User: How can a nanobody grip a site where hydrophobic helix surfaces sit among acidic side chains and exposed loop backbone? The target is a DUF5678 domain-containing protein from an unclassified Leptolyngbya.

Target: MSVSQERLNYPSAEVLAYMEQQAEEFEKMRSQLVKTHLGQYVWFESGQVLDADKDFEALAIRVCQEDENRPLFIKKVLLQDPHLIVRTPFR

Starting nanobody: QVQLQESGGGLVQAGGSLRLSCAVSGIIFSEAFLYWYRQAPGKQRELVAIITPSLTIKYADSAKGRFTISRDNTKNTVYLQMDNLKPEDTAVYYCNALYEGLKYWGQGTQVTVSS

Predicted complex (target, then binder):
């Protein structure tokens, strides 16, 4: 019945919605997170910091030790995100 | 679309060697964490090796001293050199990339080690 969604190399709508929700919840908590995690990367889910490290690679290795297919929201805690030159899809 | 394509599997006698390759497209390869996993029939998938963007490498105990992971960022390819192969190494080997919080999997390549 189900196509293997765990092996998508194209994120499902459910995965994209999950990541968007985590980004929104992270933003609501940013002012709190900077008090405790400024400069750290956090593995964040639904208002909770599940793990954190100032070394992104150390964090990523820890959270990816198991063969889990769940999406991982990891973000550096800053006062505001860096302003980047975003490639604009003008056509 | 992200694509991972493994190759290099096959049938080999115990004590032999194989080199697996995984070509990756659709991401910035140099920013990805690259993994090899394996899954034997009836068993859970297990980690074999990790290589990070900074070239930090970690191996599972079962792979240490026999397997070597490497990456070539100019070819967007990650490798697994497997030496002194044993029948217990028989499994489907999967390439995996972690990029921007998402995991991407290849279809796998069969490695069969005969005694």
């Amino acid at each position: 019945m189900s196509v293997s969604q765990e092996r998508l190399n194209y994120p499902s709508a459910e995965v994209l919605a999950y990541m968007e929700q985590q980004a929104e919840e992270f933003e609501k908590m940013r002012s709190q997170l900077v008090k405790t995690h400024l400069g750290q990367y956090v593995w964040f889910e639904s208002g909770q910091v599940l793990d954190a490290d100032k070394d992104f690679e150390a964090l990523a290795i820890r959270v990816c030790q198991e063969d889990e297919n769940r999406p991982l929201f990891i973000k550096k805690v800053l006062l505001q995100d860096p302003h980047l030159i975003v490639r604009t899809p003008f056509r | 679309q992200v694509q991972l394509q493994e190759s290099g599997g096959g049938l080999v006698q115990a004590g032999g060697s194989l080199r697996l390759s995984c070509a990756v497209s659709g991401i910035i390869f140099s920013e990805a964490f690259l993994y090899w996993y394996r899954q034997a029939p009836g068993k859970q998938r297990e980690l074999v090796a990790i290589i990070t963007p900074s070239l930090t490498i970690k191996y599972a105990d079962s792979a240490k001293g026999r397997f070597t992971i490497s990456r070539d960022n100019t070819k967007n390819t990650v490798y697994l050199q497997m030496d002194n192969l044993k029948p217990e190494d028989t499994a489907v080997y999967y390439c995996n990339a972690l990029y921007e919080g998402l995991k991407y999997w290849g279809q796998g390549t069969q490695v069969t080690v005969s005694s």

Advisor: It has to cover nonpolar surface while giving buried polar groups partners. All structures and binding effects here are computed from modelled interfaces, not measured. Numbering is sequential along each chain, and residues are the binder's unless marked as the target's.

User: What does the first step, Y35T, E100L and L102I, do?

Advisor: It is predicted to bind much more tightly, and all three carry forward. Shrinking CDR1's Tyr35 ends its packing on target Cys64, whose backbone now hydrogen-bonds to Tyr37. In CDR3, Ile102 keeps target Pro11 and Val15 but leaves Pro71. Leu100 removes a charge beside the target's nonpolar Met19, plausibly useful, though no substitution is isolated.

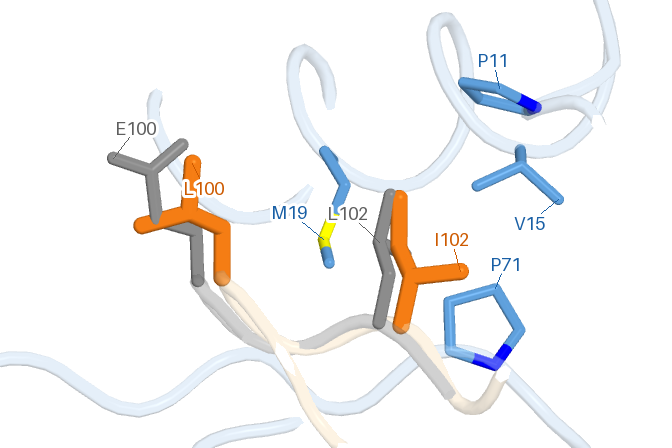
L102I and E100L near target Pro11, Val15 and Met19, with old side chains gray, new ones orange and target residues blue. These views use one predicted model apiece and draw its polar contacts as dashes; only those that persist from model to model count as bonds in the text.

User: Building on that, P53L, S54E and G101S?

Advisor: They are expected to hurt badly. CDR2 loses Ser54's hydrogen bonds to target Glu57, which may repel the new glutamate. Ser101 bonds to the target backbone at Ile74 instead of Leu72.

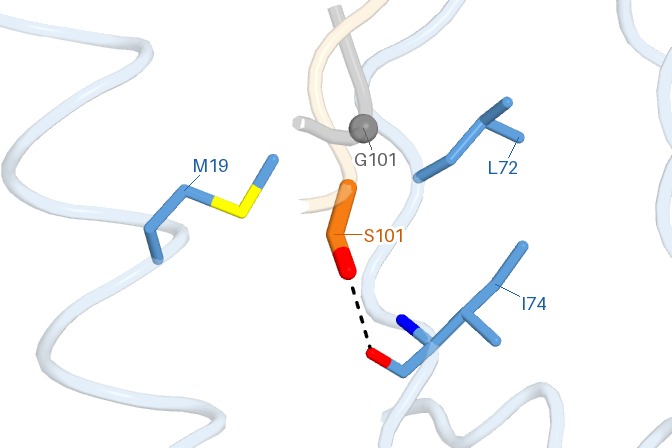
G101S near target Leu72 and Ile74.

User: What about F33Y, L98I and Y104H?

Advisor: This is a poorer predicted binder than the best design so far. The pose shifts, Tyr33 and Ile98 reach target Phe90, and His104 hydrogen-bonds to target Tyr10. Losing Leu98's contact with target Leu72 may offset those gains.

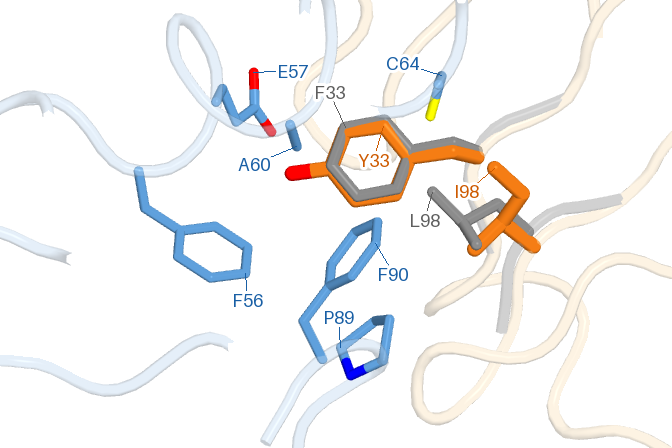
F33Y and L98I near target Cys64 and Phe90, with the old binder laid onto the new pose.

User: And T56G, G101R and I102W?

Advisor: Predicted binding is far weaker. Trp102 retains target Pro11 and Val15, but the binder moves, Arg101 trades the backbone bond with target Leu72 for one to Ile74, and Lys103 releases target Glu68.

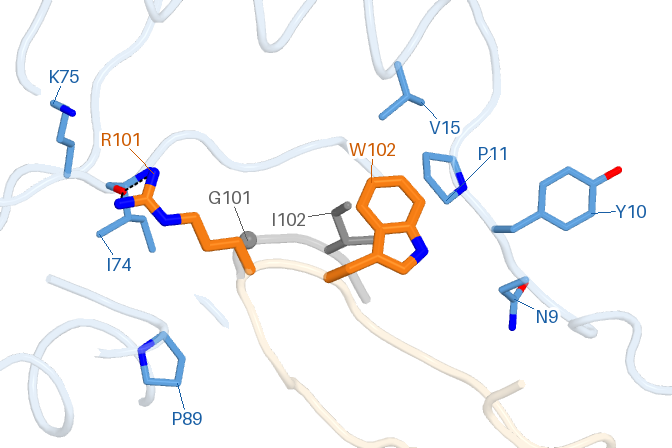
I102W and G101R near target Pro11, Val15 and Ile74.

User: How do T52N, K58Q and L98Q fare?

Advisor: They make a much poorer predicted binder. No reliable pose emerges, so the cause is uncertain. Thr52 had hydrogen-bonded to target Glu57, and Leu98 had rested on target Cys64 and Leu72, a patch that polar glutamine may suit poorly.

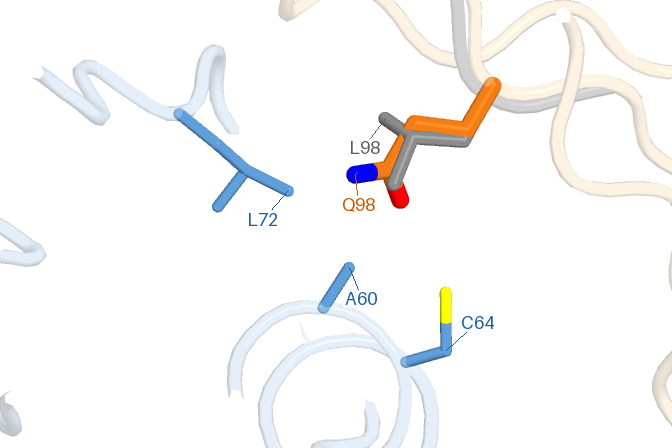
L98Q near target Cys64 and Leu72, with the variant laid onto the earlier pose.

User: What follows from F33Y, T52A and L98S?

Advisor: Much weaker binding is predicted. Ala52 lacks the hydroxyl that bonded to target Glu57, and little Ser98 only grazes target Cys64. A new bond from Thr56 to that glutamate apparently cannot compensate.

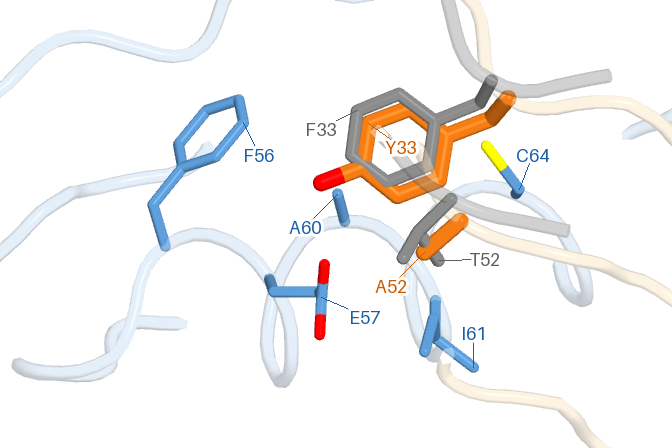
F33Y and T52A near target Phe56, Glu57 and Ile61.

User: Suppose the step is P53R, L55G and G101S?

Advisor: It is expected to hurt greatly. Arg53 meets target Phe56 and Ser101 keeps the backbone bond to target Leu72, so the contacts offer little explanation. Removing proline and adding glycine might loosen CDR2.

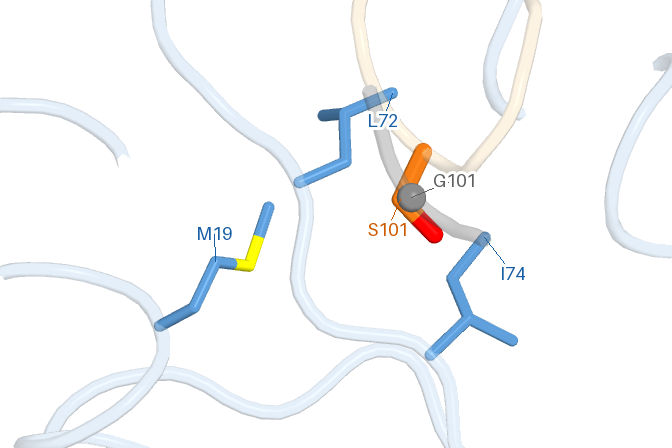
G101S beside target Met19 and Leu72.

User: What of F33T, S54D and K103R?

Advisor: This variant is predicted to bind far more weakly. Thr33 gives up the ring's packing on target Phe56, Glu57 and Ala60. Asp54 puts negative charge beside target Glu57, which also loses its bond to Thr52. Arg103's added bond to the backbone of target Asp67 seems insufficient.

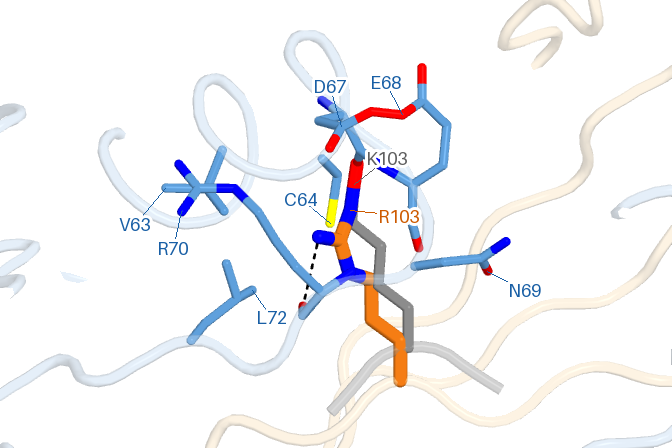
K103R near target Asp67, Glu68 and Leu72.

User: And F33I, I50V and G101A?

Advisor: Predicted binding is about unchanged, and they are not kept. Ile33 holds only target Ala60, Val50 only target Ile61, and Ala101 loses the backbone bond to target Leu72. Either the lost contacts are dispensable or new packing, including Ile102 on target Met19, compensates.

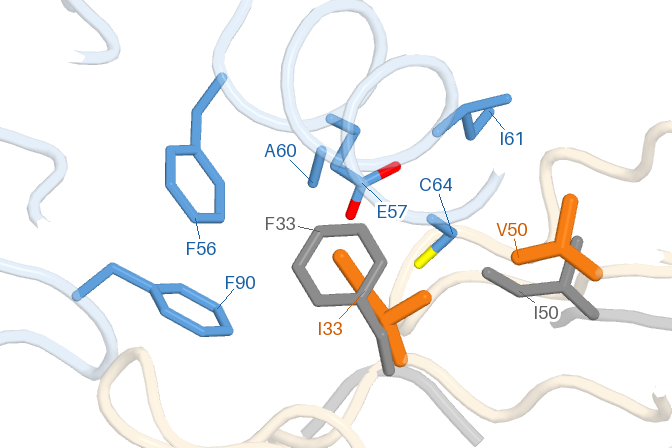
F33I and I50V near target Ala60 and Ile61.

User: How about P53T, L100P and G101S?

Advisor: The result is a far poorer predicted binder. Thr53 gains a hydrogen bond to target Glu57, but Ser101 switches from target Leu72 to Ile74, Leu98 leaves target Cys64, and Trp105 leaves target Asn69. Proline may distort CDR3.

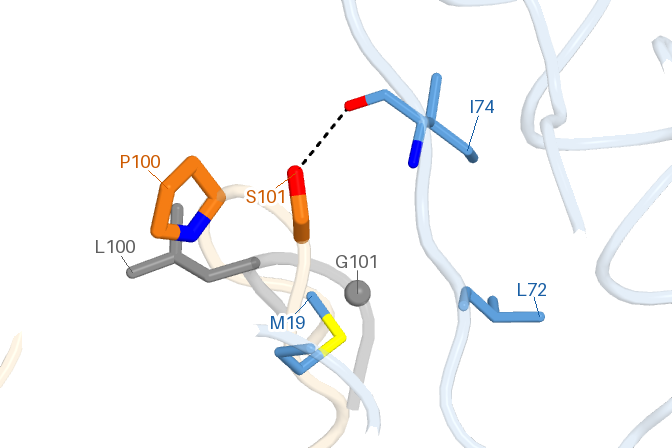
G101S and L100P near target Met19, Leu72 and Ile74.

User: What do I50T, S54G and L98Y do?

Advisor: They are expected to hurt considerably. Tyr98 preserves leucine's partners, but the more polar Thr50 abandons target Ile61 and Cys64. Lacking a hydroxyl, Gly54 holds target Glu57 through its backbone alone.

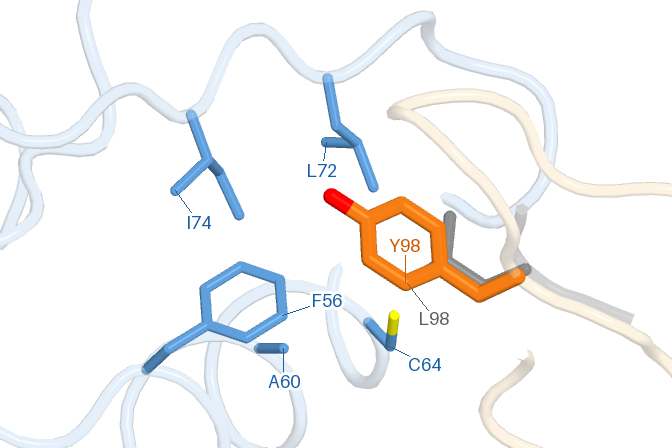
L98Y near target Cys64 and Leu72.

User: Then F33Y, I50V and I102T?

Advisor: Weaker binding is predicted. In a shifted pose, Tyr33 and Val50 still cover the target helix. Thr102 loses target Pro11 and merely brushes Val15, suggesting that this patch prefers a larger, nonpolar partner.

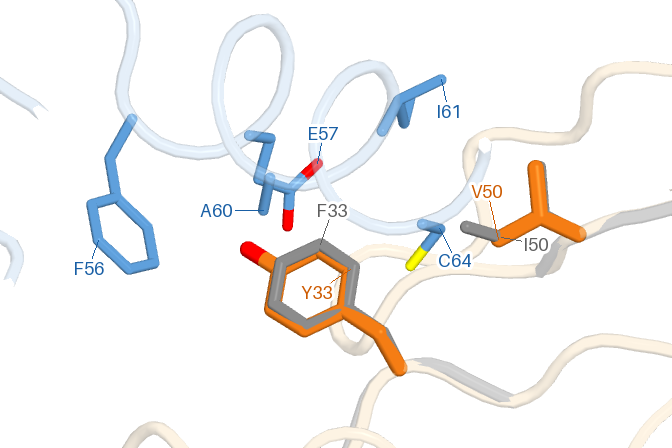
F33Y and I50V near target Phe56, Ile61 and Cys64, with the old binder laid onto the new pose.

User: What happens with T56R, K58G and L98Y?

Advisor: They give a poorer predicted binder. Arg56 forms salt bridges with target Asp55 and Glu57, but Tyr98 loses target Cys64 and Trp105 loses target Asn69. Pairing charges costs hydration, which may limit the return.

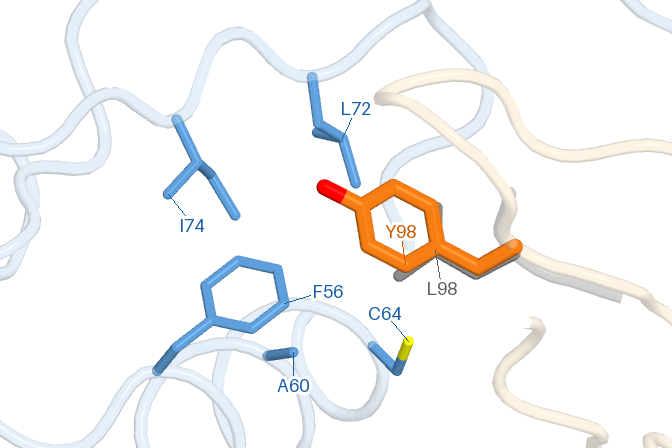
L98Y beside target Ala60, Cys64 and Leu72.

User: And with F33W, T52H and Y104H?

Advisor: Predicted binding drops sharply. There is no dependable pose to interpret. Phe33 and Thr52 both sat against the target helix at Glu57, where larger rings might not fit.

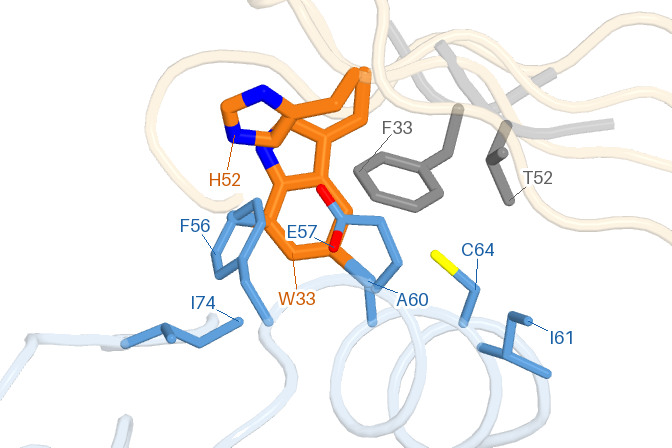
F33W and T52H near target Phe56, Glu57 and Ile61.

User: How do P53A, T56S and K103R compare?

Advisor: They are expected to hurt. Arg103 again bonds to the backbone of target Asp67 and Glu68, but Leu98 leaves target Cys64 and Ile102 leaves target Val15. That nonpolar packing may be worth more.

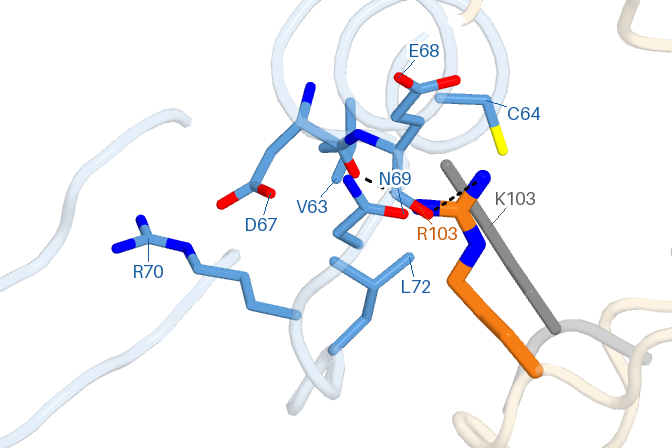
K103R beside target Asp67 and Glu68.

User: What about P53R, L100K and I102L?

Advisor: This design is predicted to bind more weakly. Leu102 regains target Pro71 and Arg53 reaches target Phe56, but Ile50 loses target Ile61. Lys100 also returns a charge to the edge of target Met19, possibly a poor match.

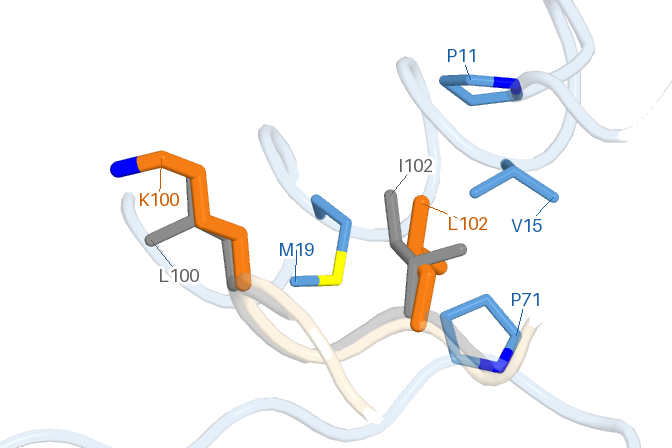
I102L and L100K near target Val15, Met19 and Pro71.

User: And L100I, I102W and Y104S?

Advisor: They are expected to help, and all are kept. The pose shifts, Ile100 packs against target Met19, and Trp102 spans target Val15, Asn69, Arg70 and Pro71. Ser104 makes no lasting contact, while target Tyr10 gains packing from Val2 and Ile27 and hydrogen bonds from the backbones of Tyr99 and Ile100. Trp102 also appears in a much poorer predicted binder, so its value probably depends on its neighbours.

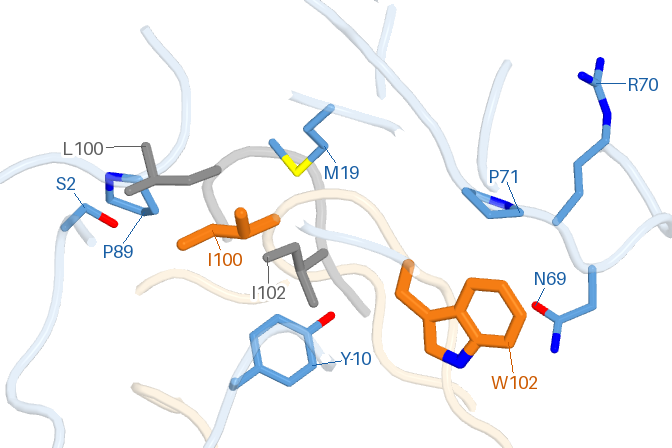
I102W and L100I near target Tyr10, Met19 and Pro71.

User: Which design is best overall?

Advisor: That last one, a far better predicted binder than the start, with a moderately confident interface. It carries Y35T, E100I, L102W and Y104S.

Final sequence: QVQLQESGGGLVQAGGSLRLSCAVSGIIFSEAFLTWYRQAPGKQRELVAIITPSLTIKYADSAKGRFTISRDNTKNTVYLQMDNLKPEDTAVYYCNALYIGWKSWGQGTQVTVSS

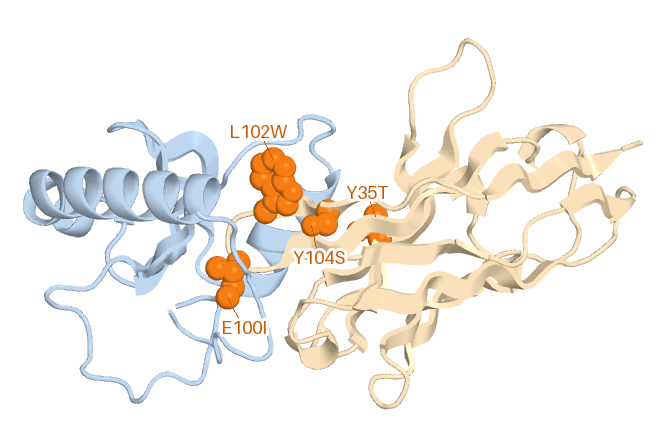
The final complex, with the target pale blue, the binder pale orange and side chains differing from the start as orange spheres.

User: What does this target want from a binder?

Advisor: The predictions favor small hydroxyl side chains at binder positions 52 and 54 for target Glu57, and leucine at 98 against target Cys64. They favor hydrophobic residues at 100 and 102, facing target Met19 and Val15, with Lys103 bonding to backbone around target Glu68. Phe33 covers the target helix and Gly101 pairs with target Leu72, although isoleucine and alanine, respectively, are tolerated in one combination.

They disfavor acids beside target Glu57, polar replacements at the nonpolar contacts, serine or arginine at 101, and replacing Pro53. Because the substitutions come in groups, each single-position preference remains an inference.